# Editing a nanobody against a Maribacter STAS/SEC14 domain-containing protein

Target sequence: MGWKSEYNNVENIMELTLEGVMDFKTLTEAIFIIVESAKNHNTVKYLADCRLVMTEFGRGQIFELINRFFPEWDIPIGSIVSIIEPKDIDAKTKAEFYVYAVKKLGWDADIFPNRKRALEWLNKH

Starting nanobody (VHH) sequence: QVQLQESGGGLVQAGDSLRLSCTTSGSVSSKRTIGWFRQAPGEEREFGASINRHGRTDYADSVKGRFTISRDNAKNTVYLQMNSLKAEDTAVYYCAASLYLSPRRPEEYYYWGQGTQVTVSS

Predicted starting complex, target first:
Amino acid sequence: MGWKSEYNNVENIMELTLEGVMDFKTLTEAIFIIVESAKNHNTVKYLADCRLVMTEFGRGQIFELINRFFPEWDIPIGSIVSIIEPKDIDAKTKAEFYVYAVKKLGWDADIFPNRKRALEWLNKH
Amino acid sequence: QVQLQESGGGLVQAGDSLRLSCTTSGSVSSKRTIGWFRQAPGEEREFGASINRHGRTDYADSVKGRFTISRDNAKNTVYLQMNSLKAEDTAVYYCAASLYLSPRRPEEYYYWGQGTQVTVSS
């Protein structure tokens, strides 16, 4: 399994860990499940640990995720996503594109070198 | 992971009705769009009908007015009521699950059942 999710009840944050080779189908499934869990826990804050992921999808698929799936899944505008950057250069570039694209739709997101920085940013909101 | 299982297929006469069931299980299955496709030998899978997480339905022109899709989330089951069946409705019927709200293309469905045969004789 290339992903797992957990509700952090201390911080009221949904945590997602992605690792290994990630294709678009698996990514969309993971995000769909964590978004539904976030709604059930009444939070809009997400921490995505992407340090060990490599991606088998392109910018066009990221665009489809953000512009079609996110609206269709009724994700609240203003959801807050903090990303721990991938080690893999290609995956990091795609995570940076995700951050750029998702901000255009009103979600707040940023990418950080480590968990401490990512959590600190997320907790200021 | 979503698992889907069709039931209710069989041999019927033209003009008859038949009700197919699609039982779903797995993560958040009630929040997924469920669609019915059909495939005659040598043909591509053809969209028939879908019902999304909001209960909204979509029908191909070829079945509109004759087929009705409905959803019972308490039973994790989606039904396809097929009325006024014709010989050209003969096919293997598949149910499938999607994360899209109004998917009509097979590639928009990530999980598929094994199919159930419907044969309409004259």

The target was a STAS/SEC14 domain-containing protein from Maribacter. Its largely helical site combined nonpolar side chains (Phe32, Ile33, Phe69, Trp73) with acidic ones (Glu29, Glu36, Glu72, Asp74) and basic ones (Lys25, Lys39, Arg68). All structures and binding effects here were computed, and would need to be confirmed by experiment.

Each step made one edit to the parent sequence, meaning the best nanobody design up to that point. Residues are numbered sequentially along each chain, without an antibody numbering scheme.

## CDR1 and the edge of the site

Ile34Met was predicted to destabilize the complex greatly. Binder Ile34 had no steady contact with the target, and the methionine variant could not be placed reliably. The contacts did not explain the loss, although isoleucine may have supported the loop from within the nanobody.

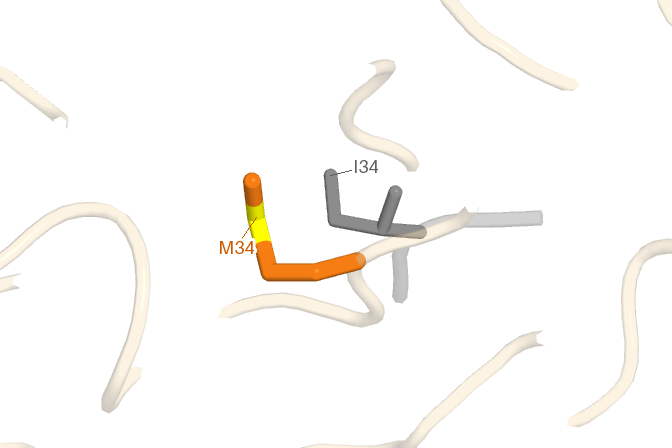
Ile34Met, with the old side chain in gray and the new in orange; target residues, blue in close-ups, were too distant to be drawn here. Each close-up shows one of several predicted models, with close polar atoms joined by dashes; the text goes by what most predictions agree on, which may be fewer bonds.

The next edit, Ser27Asp, was predicted to destabilize the complex. The serine had rested against target Ile33, whereas the variant gave no dependable binding geometry. A carboxylate is costly to strip of water and may have been poorly suited to this nonpolar neighbor.

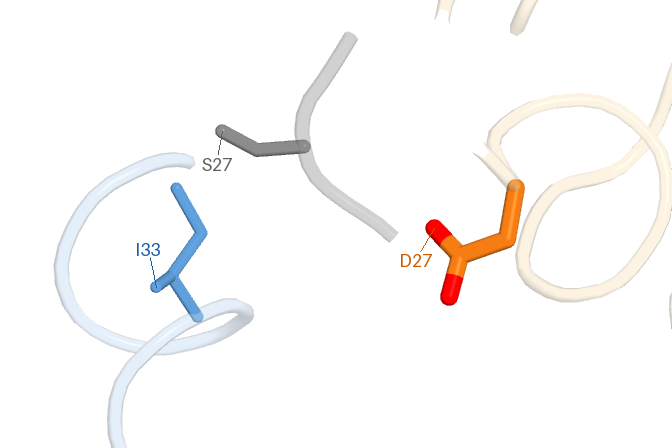
Ser27Asp, overlaid on the pose of the parent sequence, beside target Ile33.

## Polar contacts of CDR2 and CDR3

His54Asn left the predicted stability essentially unchanged. The histidine in CDR2 had formed a hydrogen bond to target Asp74, while asparagine made no lasting contact. That bond therefore appeared to contribute little, and the edit was not adopted.

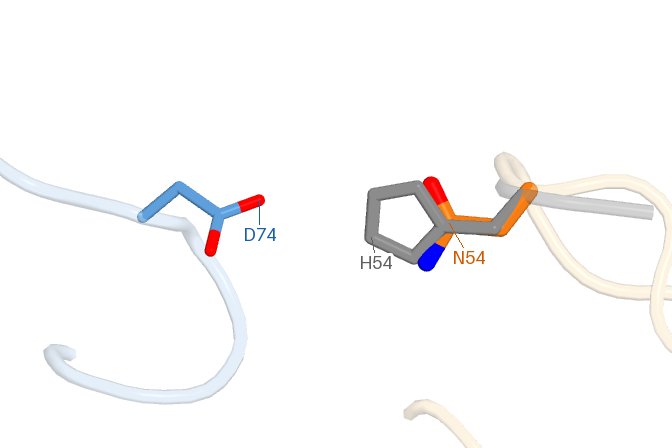
His54Asn near target Asp74.

At the same position, His54Tyr was predicted neither to stabilize nor to destabilize the complex. Tyrosine preserved the hydrogen bond to target Asp74, while elsewhere the salt bridge from binder Glu108 to target Arg68 disappeared. The larger ring offered no evident advantage, and histidine stayed.

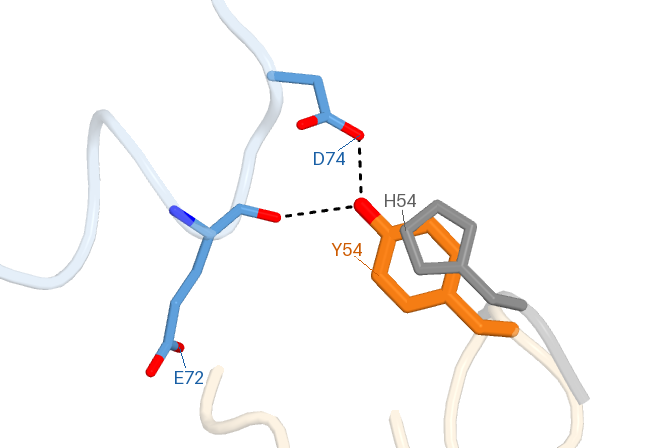
His54Tyr with target Glu72 and Asp74.

In CDR3, Glu108Asp had no appreciable effect on computed stability. Aspartate carries the same charge on a shorter side chain, and it did not maintain the salt bridge to target Arg68. This suggested that the pairing was dispensable, as salt bridges exposed to water often are. The parent sequence was retained.

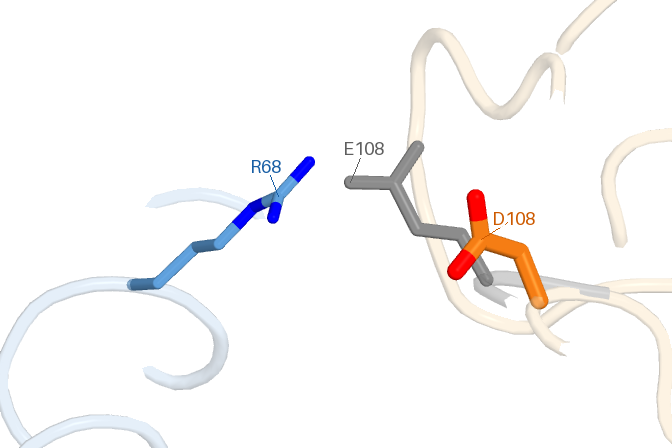
Glu108Asp and target Arg68.

## Around target Glu29

Tyr111Asn was predicted to destabilize the complex severely. This CDR3 tyrosine had lain against target Glu29, and with asparagine the nanobody's placement became uncertain. The small amide probably could not replace the ring's broad surface, whether against the target or within the binder.

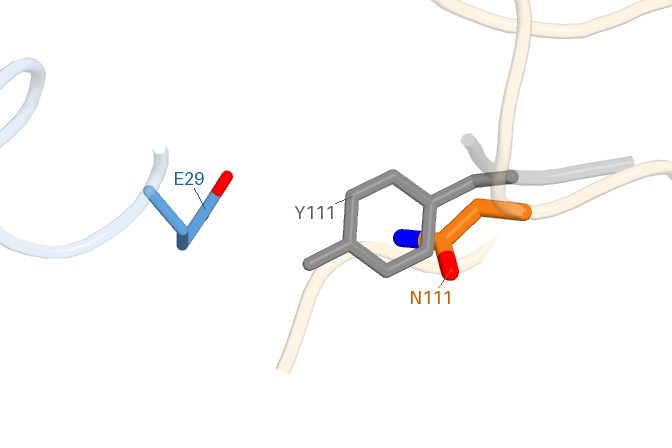
Tyr111Asn, superimposed on the pose of the parent sequence, with target Glu29.

A large destabilization was also predicted for Arg32Asn in CDR1. Arginine had formed a salt bridge with target Glu29 and packed against target Phe32; no trustworthy bound arrangement emerged for the variant. Asparagine lacks both the charge and the long aliphatic stem, and either loss could have mattered. The starting design remained the parent sequence.

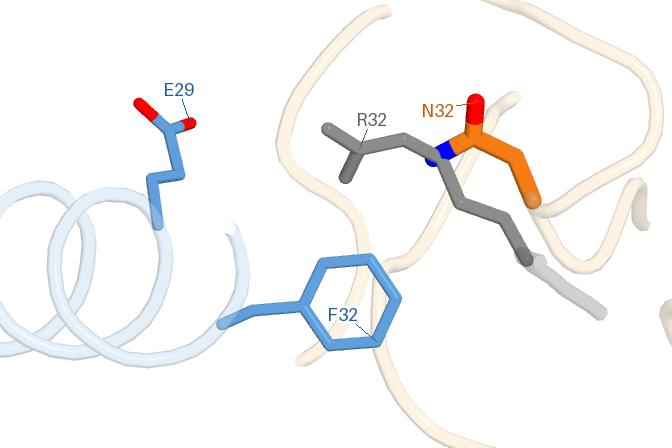
Arg32Asn with target Glu29 and Phe32.

## CDR3 and the aromatic patch

Leu99Pro was predicted to stabilize the complex and was carried forward. Leucine had touched target Thr28, Phe32, Phe69 and Trp73. Proline kept the packing against target Phe32 and Trp73, along with a backbone hydrogen bond to the latter. Elsewhere, binder Tyr110 gained contact with target Thr28, and binder Tyr100 lost a hydrogen bond to target Glu64. Although it touched less of the target, a compact residue may have let the loop settle more comfortably.

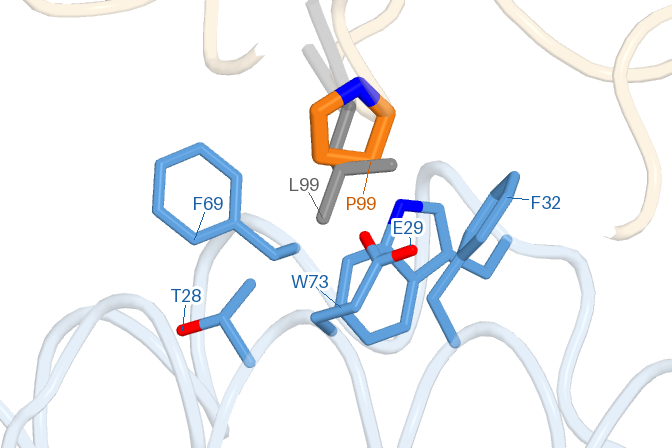
Leu99Pro among target Thr28, Glu29, Phe32, Phe69 and Trp73.

The following step, Leu101Pro, was predicted to stabilize the complex greatly, and it too entered the parent sequence. Proline gave up leucine's backbone hydrogen bond to target Glu72, but still packed against that residue and also reached target Phe69. Binder Arg53 gained packing with target Trp73 and a salt bridge to target Asp74, and binder Tyr110 formed a hydrogen bond to the backbone of target Lys25. Contacts from binder Ser27 to target Ile33 and from binder Tyr110 to target Thr28 were lost. Because proline restricts the backbone, it may have held CDR3 in a shape that seated the wider interface better.

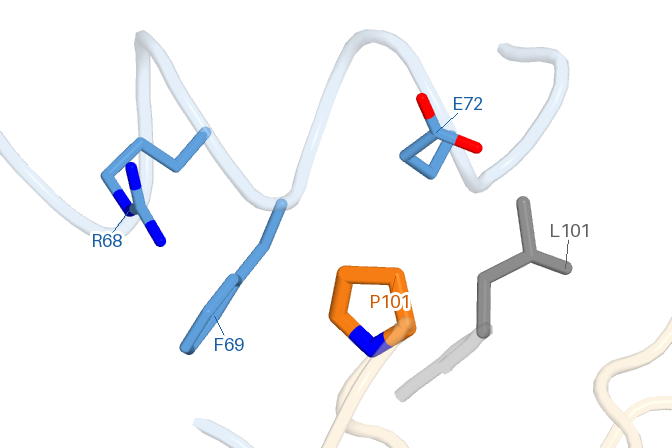
Leu101Pro with target Arg68, Phe69 and Glu72.

## Around target Phe32

Lys31Glu was predicted to destabilize the complex strongly. Both side chains packed against target Phe32 and Glu36, but the edit placed a negative charge in CDR1 close to the latter's carboxylate. Repulsion was the likely cause, and a new backbone hydrogen bond from binder Glu107 to target Lys25 did not compensate.

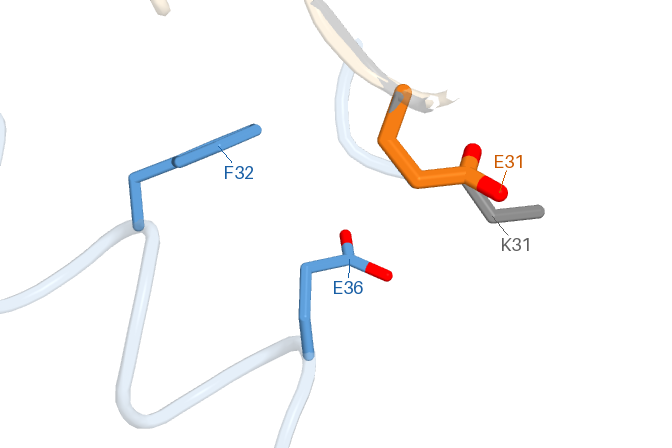
Lys31Glu beside target Phe32 and Glu36.

With Pro99Tyr, the complex was predicted to be far less stable. In the parent sequence, proline packed against target Phe32 and made a backbone hydrogen bond to target Trp73. Tyrosine lost that bond, although it touched target Thr28, Phe32, Phe69 and Trp73 and hydrogen-bonded to target Glu29. Binder Tyr100 also lost contact with target Thr28, so the bulky ring may have won its contacts by displacing the loop.

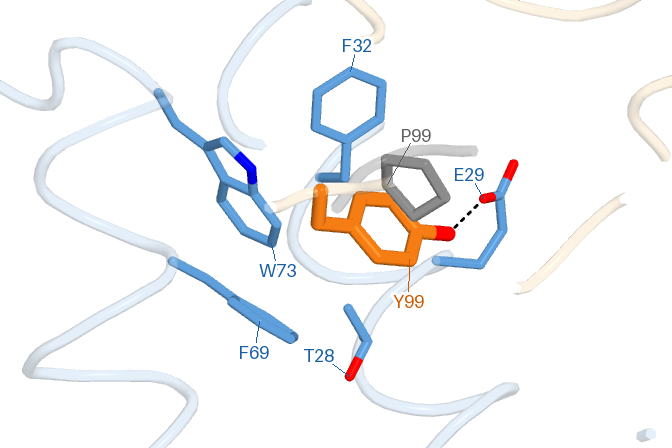
Pro99Tyr among target Thr28, Glu29, Phe32, Phe69 and Trp73.

## Tyrosines of CDR3

Tyr100Arg was predicted to destabilize the complex markedly. The tyrosine had sat against target Thr28 and Phe69, and the arginine variant had no well-defined binding mode. A flexible cation was probably a poor substitute for an aromatic ring on this uncharged surface.

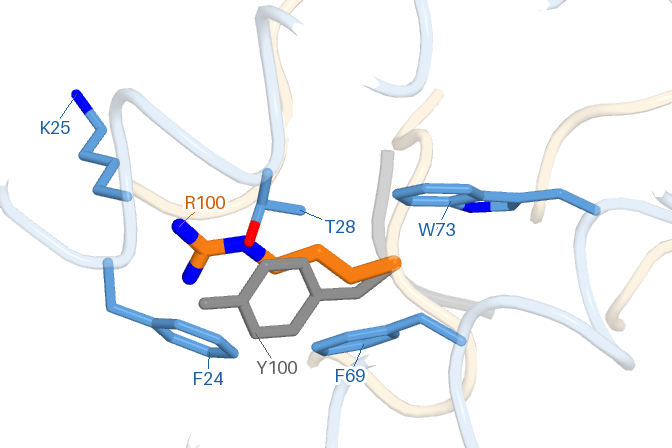
Tyr100Arg with target Phe24, Lys25, Thr28, Phe69 and Trp73.

For Tyr110Asp, the prediction was again a large destabilization. Tyrosine had packed against target Lys25 and Glu29 and hydrogen-bonded to the backbone of that lysine. The variant could not be positioned with confidence. Aspartate presumably lacked the reach for these contacts and may also have been repelled by target Glu29.

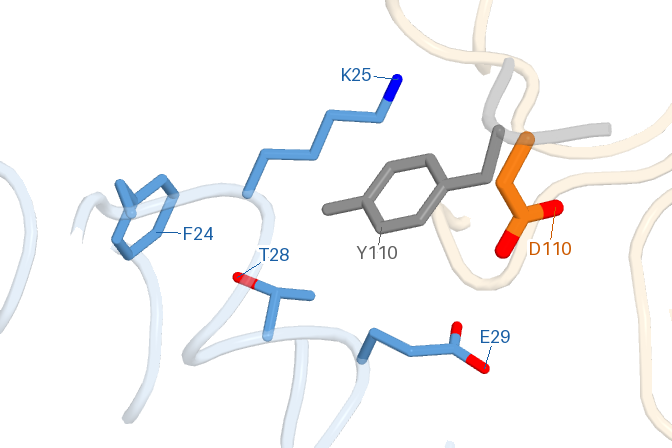
Tyr110Asp with target Phe24, Lys25, Thr28 and Glu29.

## Around target Glu36 and Trp73

Arg53Ser in CDR2 was predicted to destabilize the complex sharply. Arginine had formed salt bridges with target Glu36 and Asp74 and leaned on target Trp73, whereas serine made no persistent contact. The long cationic side chain thus appeared valuable despite the like charge of nearby target Lys39.

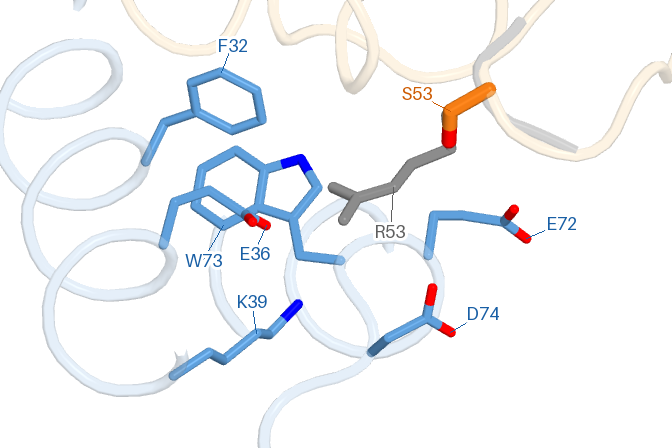
Arg53Ser with target Phe32, Glu36, Lys39, Glu72, Trp73 and Asp74.

Val28Phe in CDR1 was predicted to stabilize the complex, and it joined the two prolines in the parent sequence. Phenylalanine retained valine's packing against target Phe32 and Glu36 and extended it to target Ile33 and Ser37. Binder Glu107 also gained a backbone hydrogen bond to target Lys25. The ring probably helped by covering helix surface that valine could not reach.

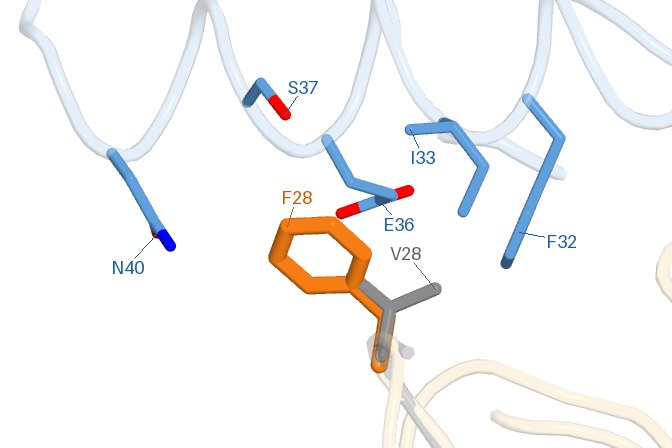
Val28Phe with target Phe32, Ile33, Glu36, Ser37 and Asn40.

Pro99Ala was predicted to leave the complex about as stable as before, so proline was kept. Alanine preserved the packing against target Phe32 and the backbone hydrogen bond to target Trp73. Binder Tyr100 gained contact with target Phe24, while binder Tyr110 lost its hydrogen bond to the backbone of target Lys25. Taken with the leucine and tyrosine results, this suggested that small size mattered more here than proline's rigidity.

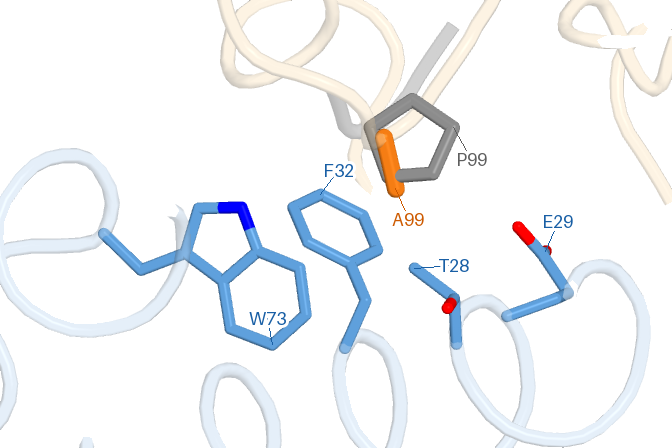
Pro99Ala with target Thr28, Glu29, Phe32 and Trp73.

## The whole interface

The best design combined Val28Phe, Leu99Pro and Leu101Pro. Its interface was modelled with confidence, and its complex was predicted to be far more stable than that of the starting nanobody.

Final sequence: QVQLQESGGGLVQAGDSLRLSCTTSGSFSSKRTIGWFRQAPGEEREFGASINRHGRTDYADSVKGRFTISRDNAKNTVYLQMNSLKAEDTAVYYCAASPYPSPRRPEEYYYWGQGTQVTVSS

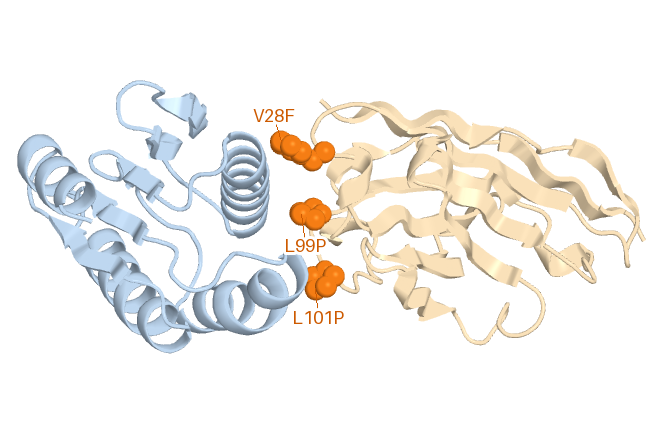
The final complex, with the target in pale blue, the binder in pale orange and the side chains that differ from the start as orange spheres.

Over the target's aromatic patch, the predictions favored a binder with a small residue at position 99 (proline or alanine), tyrosine at 100 and proline at 101. Along the helix running from target Lys25 to Ser37, they favored aromatic side chains at binder positions 28, 110 and 111. They also favored long, positively charged residues at binder positions 31, 32 and 53, facing target Glu29 and Glu36. Binder positions 54 and 108 tolerated the replacements tried.

The binder edits to avoid, by the same predictions, were acidic residues at 27, 31 or 110, short polar residues at 32, 53 or 111, a bulky ring at 99, arginine at 100 and methionine in place of Ile34.